# Nanobody mutations against an Erwiniaceae lipase

Target, Lipase 1 from Erwiniaceae (possibly a single domain): MKPLHAQYLFCCATLSLLSPLPAMAWSDLTVFGDSLSDGGNVGRFTYDGATHPLYDEIVAQSLGDNLRPSSQGGSNYAEGGAVAVPAINPLFNTQDQLDSYLAARGGRADSDGLYIHWIGGNDLAAAALAPPRCPADSG

Starting nanobody (VHH): DVQLVESGGGLVQPGGSLRLSCAASESSLGKYRMAWYRQGPGEQRELVAVINPDLLTGYADSVKGRFTISRDNAKNMVYLLMSNLRPEDTAVYYCNRIGFGPWGQGTQVTVSS

The site combines the target's loop residues Asn41, Ser70, Ser71, Glu79, Pro90, Leu91 and Phe92 with helical Asp96, Gln97, Ser100, Ala103 and Ala104. Numbering is sequential along each chain and follows no antibody scheme. All structures and effects on binding come from computational prediction, not laboratory measurement.

Every mutation is in the nanobody. Each trial is built on the running best and compared with it, beginning with the starting design, which has no reliably predicted pose.

## Trial 1: p.Val50Gly + p.Gly99Asn

Val50 in CDR2 loses its side chain, and Gly99 in CDR3 gains an amide. Neither has known contacts. The variant ranks about level with the start and is not kept. Its pose is also uncertain, so the tie says little about either position.

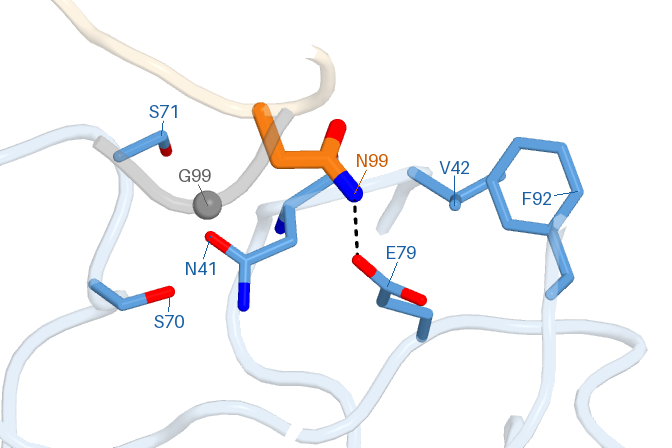
Close-up of p.Gly99Asn with target Asn41, Ser70, Ser71 and Glu79, showing the old residue in gray, the new one in orange and the target in blue. These views use one predicted model apiece and draw its polar contacts as dashes; only those that persist from model to model count as bonds in the text.

## Trial 2: p.Ile98Pro + p.Gly101Lys

Two CDR3 residues without established partners, Ile98 and Gly101, become proline and lysine. Predicted affinity falls, and the start remains the running best. Both mutations restrict the backbone, which may hinder the loop, but there is no dependable pose to confirm this.

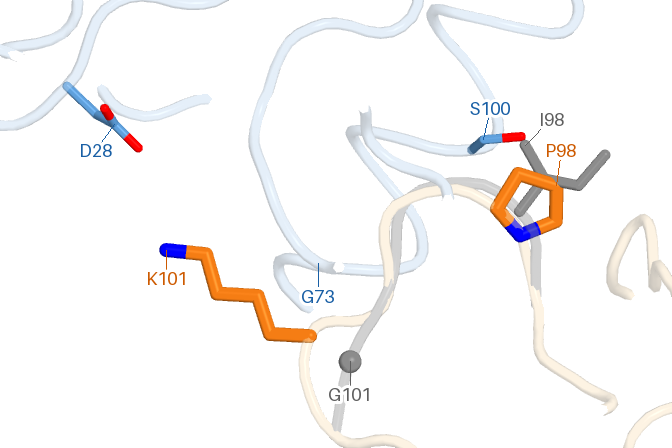
Close-up of p.Ile98Pro + p.Gly101Lys with target Asp28, Gly73 and Ser100, the old binder laid onto the new pose.

## Trial 3: p.Val50Ser + p.Leu56Asn

Polar residues replace Val50 and Leu56 in CDR2, neither yet assigned a contact. The variant ranks lower and is dropped. Its placement stays unresolved, though the loss of hydrophobic surface is a plausible cause.

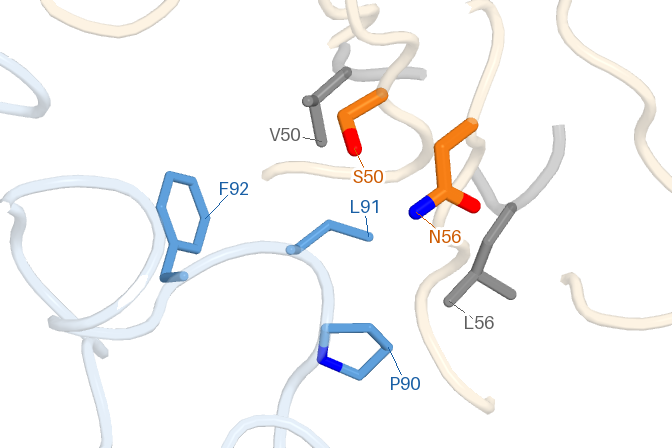
Close-up of p.Val50Ser + p.Leu56Asn with target Pro90, Leu91 and Phe92.

## Trial 4: p.Ile98Val + p.Phe100Met

In CDR3, still without defined contacts, Ile98 shortens by one carbon and Phe100 trades its ring for a flexible chain. This design is expected to be a stronger binder and becomes the running best.

A credible pose now appears. Val98 grazes target Glu79 and Ser100, while the nanobody's Met100 rests against target Ser100. Slimmer side chains may let the loop settle beside the helix, although neither mutation can be credited alone.

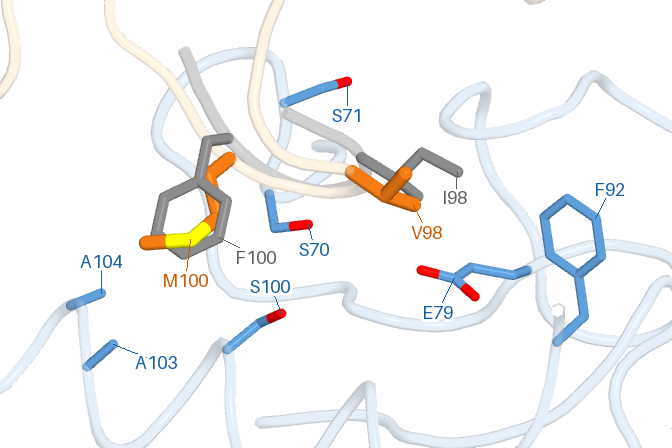
Close-up of p.Ile98Val + p.Phe100Met with target Glu79, Ser100, Ala103 and Ala104.

## Trial 5: p.Leu56Asp

Leu56, which lies against target Pro90 and Leu91, becomes aspartate. Predicted affinity falls sharply, and the trial 4 design stands. The pose is no longer reliable, probably because a carboxylate is costly to strip of water and gains nothing from these nonpolar partners.

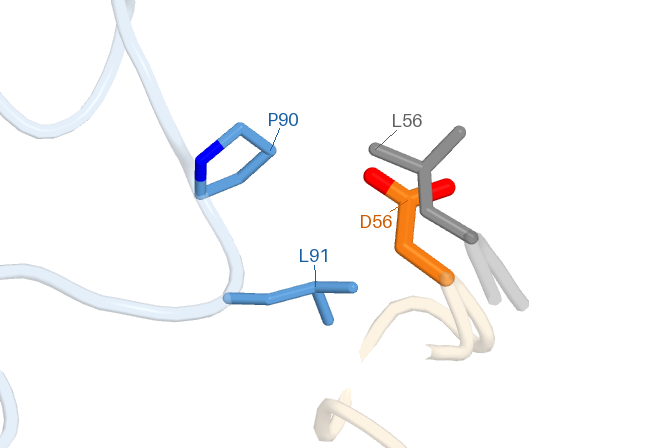
Close-up of p.Leu56Asp with target Pro90 and Leu91.

## Trial 6: p.Val98Ile + p.Gly101Glu

Val98, in light contact with target Glu79 and Ser100, reverts to isoleucine. Gly101, which brushes target Ser70 and Ser71, becomes glutamate. The pair ranks far lower and is discarded. With no convincing pose, crowding at either position or repulsion from target Glu79 remains conjecture.

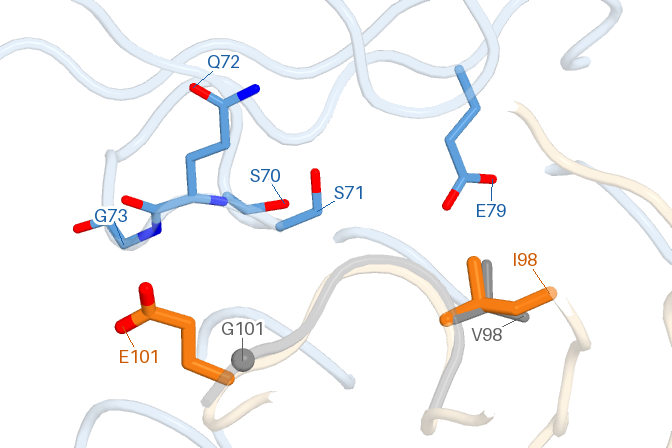
Close-up of p.Val98Ile + p.Gly101Glu with target Ser70, Ser71 and Glu79.

## Trial 7: p.Arg33Lys + p.Gly99Lys

Arg33 in CDR1 forms salt bridges with target Glu79 and Asp96, packs against the latter, and hydrogen-bonds to the backbone of target Leu91. Gly99 bonds through its backbone to target Ser70. With lysine at both positions, the design is expected to be a much weaker binder and is set aside.

No trustworthy pose remains. Lysine keeps the charge of Arg33 but lacks the broad guanidinium group that can engage several partners at once. Added bulk at position 99 could equally be responsible.

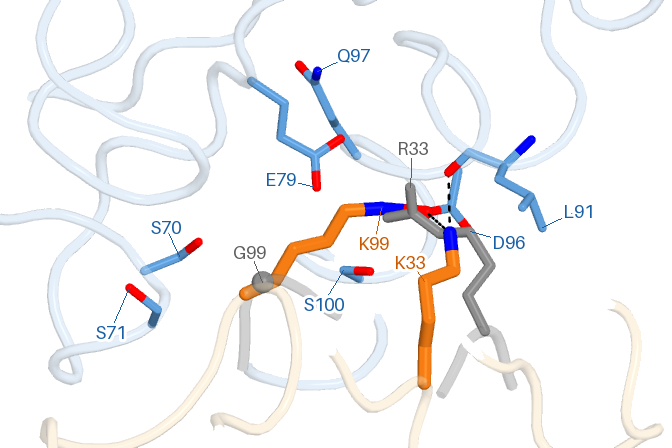
Close-up of p.Arg33Lys + p.Gly99Lys with target Ser70, Glu79, Leu91 and Asp96.

## Trial 8: p.Met100Tyr

Tyrosine replaces the nanobody's Met100, which sits against target Ser100. The variant is far inferior by the score, so methionine stays. The pose becomes uncertain, suggesting that a rigid ring with a hydroxyl tip fits this helix surface less well than a pliable chain.

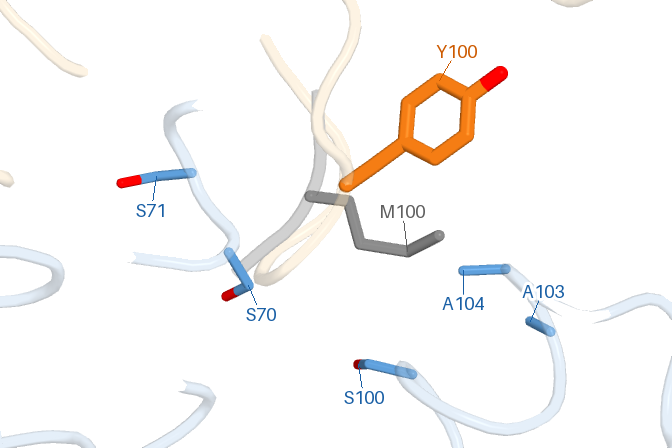
Close-up of p.Met100Tyr with target Ser100, Ala103 and Ala104.

## Trial 9: p.Thr57Leu

Thr57 in CDR2, only marginally in touch with target Leu91, becomes leucine. The design ranks much lower and is not kept. It has no dependable pose, and so faint a contact does not explain so large a drop.

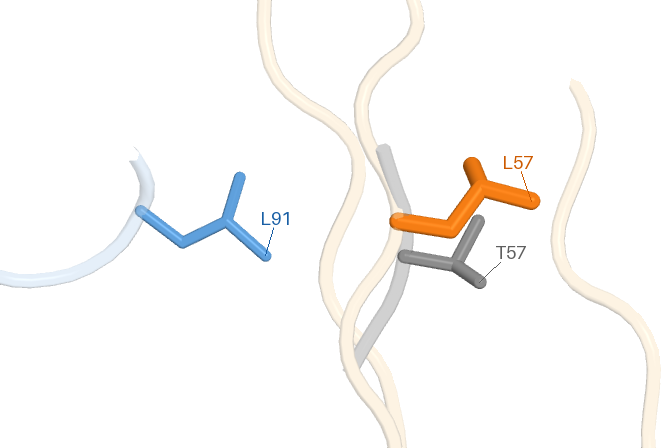
Close-up of p.Thr57Leu with target Leu91.

## Trial 10: p.Val50Ala + p.Gly101Asn

Val50, nestled against target Leu91 and Phe92, shrinks to alanine. Gly101, at the edge of target Ser70 and Ser71, becomes asparagine. Predicted affinity falls, leaving the running best unchanged. The pose is doubtful. Alanine may underfill the hydrophobic contact, or CDR3 may need glycine's flexibility.

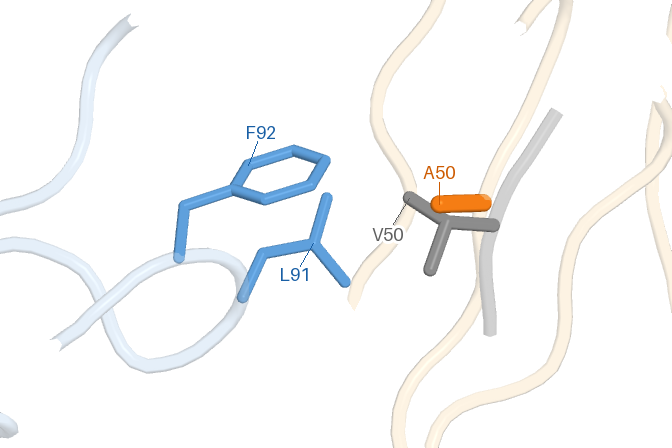
Close-up of p.Val50Ala with target Leu91 and Phe92.

## Trial 11: p.Gly99Asn + p.Gly101Arg

Both CDR3 glycines gain side chains: Gly99, whose backbone bonds to target Ser70, and Gly101, which skims target Ser70 and Ser71. The result ranks far lower and is dropped. The variant cannot be placed with confidence, perhaps because one or both side chains crowd the target's serine loop.

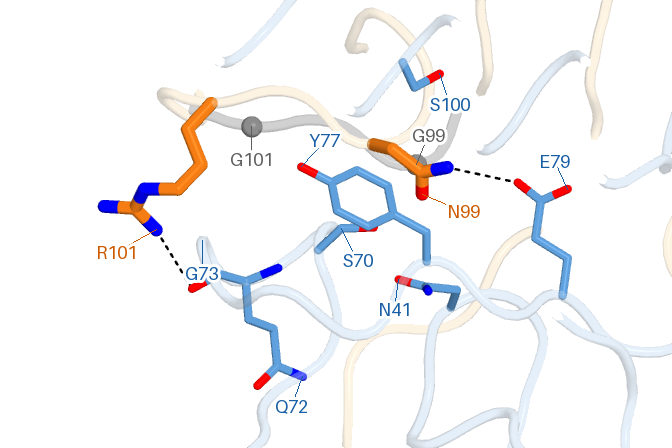
Close-up of p.Gly99Asn + p.Gly101Arg with target Asn41, Ser70, Glu79 and Ser100.

## Trial 12: p.Gly99Ser

Gly99, with its backbone hydrogen bond to target Ser70, becomes serine. Predicted affinity rises, and this design takes over as the running best.

Ser99 keeps that bond, packs against target Asn41 and Glu79, and hydrogen-bonds to Glu79. It also makes a backbone-to-backbone hydrogen bond with target Ser71. Serine seems small enough for this polar niche while supplying a hydroxyl that suits the carboxylate.

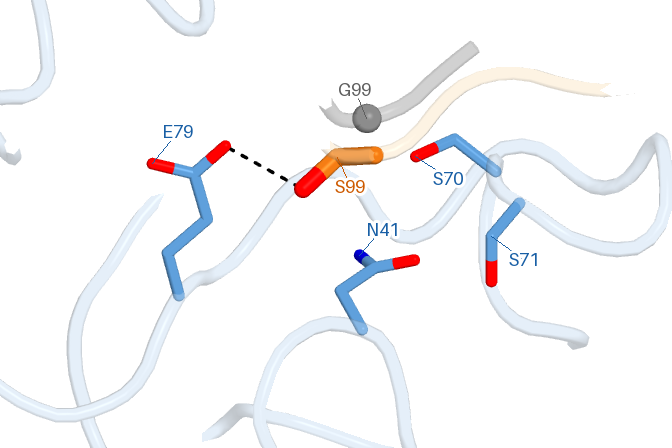
Close-up of p.Gly99Ser with target Asn41, Ser70, Ser71 and Glu79.

## Trial 13: p.Ser99Gly + p.Met100Leu

Ser99, engaged with target Asn41, Ser70, Ser71 and Glu79, returns to glycine. Met100, now touching target Ala104 as well as Ser100, becomes leucine. The variant is inferior by the score, and the trial 12 design is retained.

Gly99 holds only the bond to target Ser70, and Leu100 reaches target Ser100 but not Ala104. Undoing the serine's gain could account for the decline, so leucine's own effect is unclear.

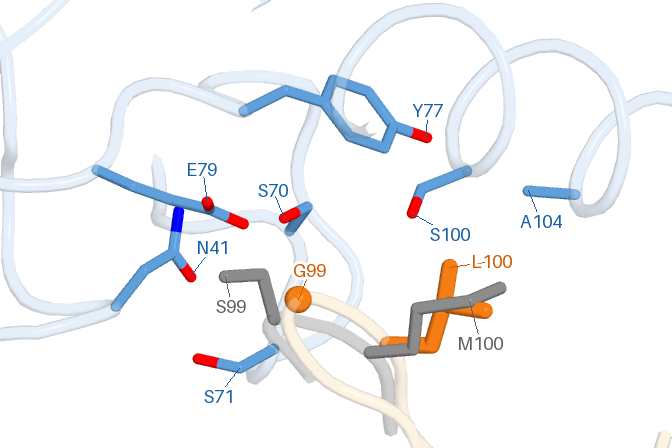
Close-up of p.Ser99Gly + p.Met100Leu with target Asn41, Ser70, Ser71, Glu79, Ser100 and Ala104.

## Trial 14: p.Val50Phe

Phenylalanine takes the place of Val50 against target Leu91 and Phe92. A much weaker binder is predicted, and valine stays. No firm pose survives. The ring is hydrophobic like its partners but is probably too large for the space.

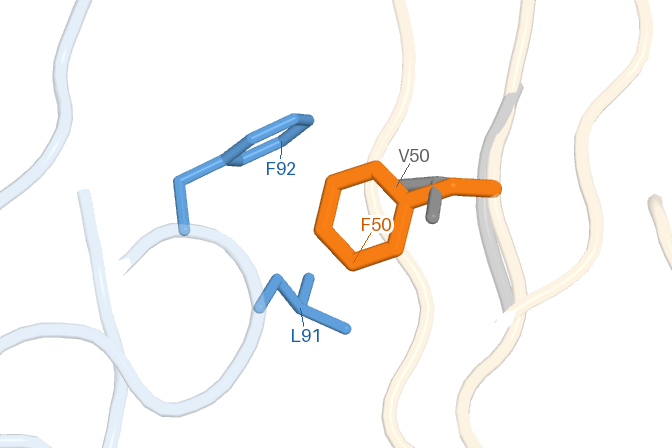
Close-up of p.Val50Phe with target Leu91 and Phe92, the variant laid onto the earlier design's pose.

## Trial 15: p.Asn52Glu

Asn52 in CDR2, which leans on target Leu91, becomes glutamate. Predicted affinity drops steeply, and the mutation is discarded. The pose is unreliable. A longer, charged side chain likely suits this nonpolar loop poorly, echoing aspartate at position 56.

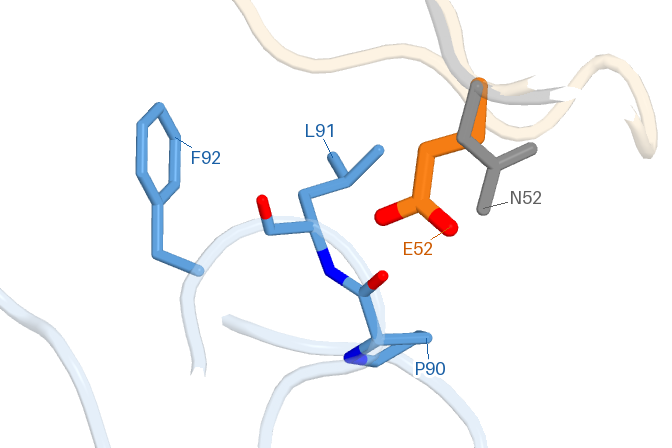
Close-up of p.Asn52Glu with target Pro90, Leu91 and Phe92, the variant laid onto the earlier design's pose.

## Trial 16: p.Asp54Glu + p.Leu56Val

Asp54 in CDR2 has no persistent target contact and lengthens to glutamate. Leu56, which in the running best touches only target Pro90, shortens to valine. The pair ranks higher and is carried forward.

Val56 meets both Pro90 and Leu91 of the target, while Glu54 still has no regular partner. The nanobody's framework Trp103 loses its packing against target Ser71. A snugger hydrophobic fit at position 56 is a plausible reason for the gain, but the two mutations are not tested separately.

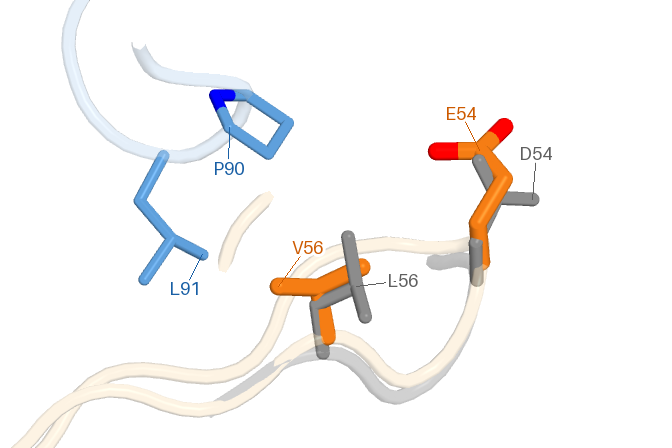
Close-up of p.Asp54Glu + p.Leu56Val with target Pro90 and Leu91.

## Trial 17: p.Met100Trp

Met100, spanning target Ser100 and Ala104, becomes tryptophan. The design ranks lower, so the trial 16 design stays in place. Trp100 contacts only target Ala104, and neighboring Ser99 loses its backbone bond with target Ser71. The bulky indole may nudge CDR3 out of position.

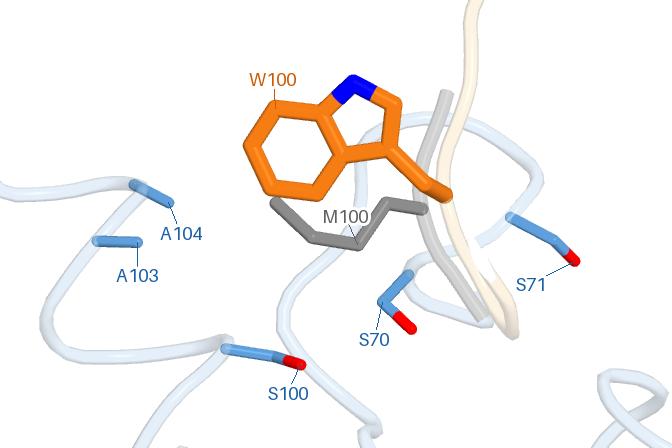
Close-up of p.Met100Trp with target Ser71, Ser100 and Ala104.

## Trial 18: p.Lys31Asp

Lys31 in CDR1, which has no lasting contact with the target, becomes aspartate. Predicted affinity is essentially unchanged, and the running best keeps lysine. Asp31 finds no stable partner either, which probably explains why the charge reversal matters so little.

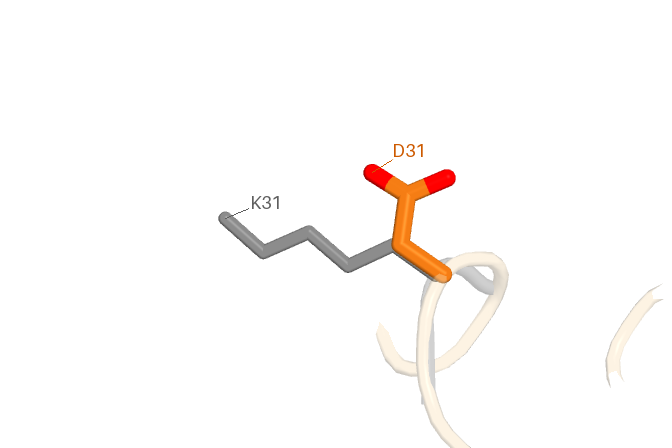
Close-up of p.Lys31Asp, with no target residue near enough to be drawn.

## The resulting design: p.Asp54Glu + p.Leu56Val + p.Ile98Val + p.Gly99Ser + p.Phe100Met

Best design overall: DVQLVESGGGLVQPGGSLRLSCAASESSLGKYRMAWYRQGPGEQRELVAVINPELVTGYADSVKGRFTISRDNAKNMVYLLMSNLRPEDTAVYYCNRVSMGPWGQGTQVTVSS

This design, from trial 16, ranks far higher than the start. Its interface is predicted with moderate confidence.

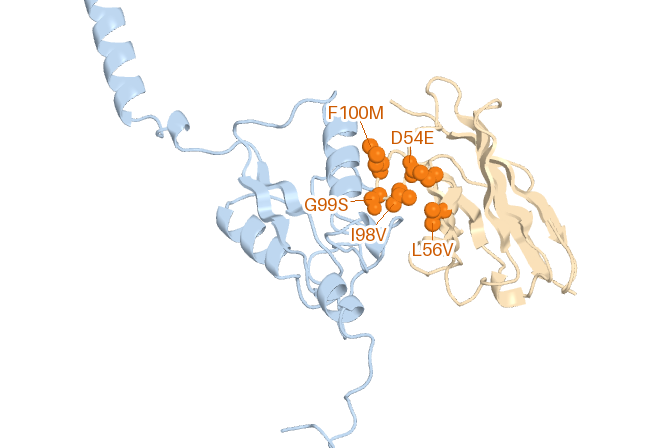
The whole final complex, with the target in pale blue, the binder in pale orange and side chains that differ from the start as orange spheres.

## What the predictions favor for this target

Against the target's Pro90, Leu91 and Phe92, the predictions favor modestly sized hydrophobic side chains, supplied by the nanobody's Val50, Val56 and framework Leu47. Neutral Asn52 fits alongside them, packing against target Leu91 and hydrogen-bonding to the backbone of target Pro90.

The target's acidic Glu79 and Asp96 are met by Arg33, although its contribution is never isolated. Position 99 favors a small hydrogen-bonding residue, with serine tying CDR3 to target Ser70, Ser71 and Glu79. Framework Trp103 adds a hydrogen bond to the backbone of target Ser71. At nanobody position 100, flexible methionine is preferred against the helix bearing target Ser100 and Ala104.

The predictions argue against acidic residues at nanobody positions 52 and 56, phenylalanine at 50, leucine at 57, and tyrosine or tryptophan at 100. Gly101 is best left alone for now: every variant replacing it ranks lower, though each also carries a second mutation.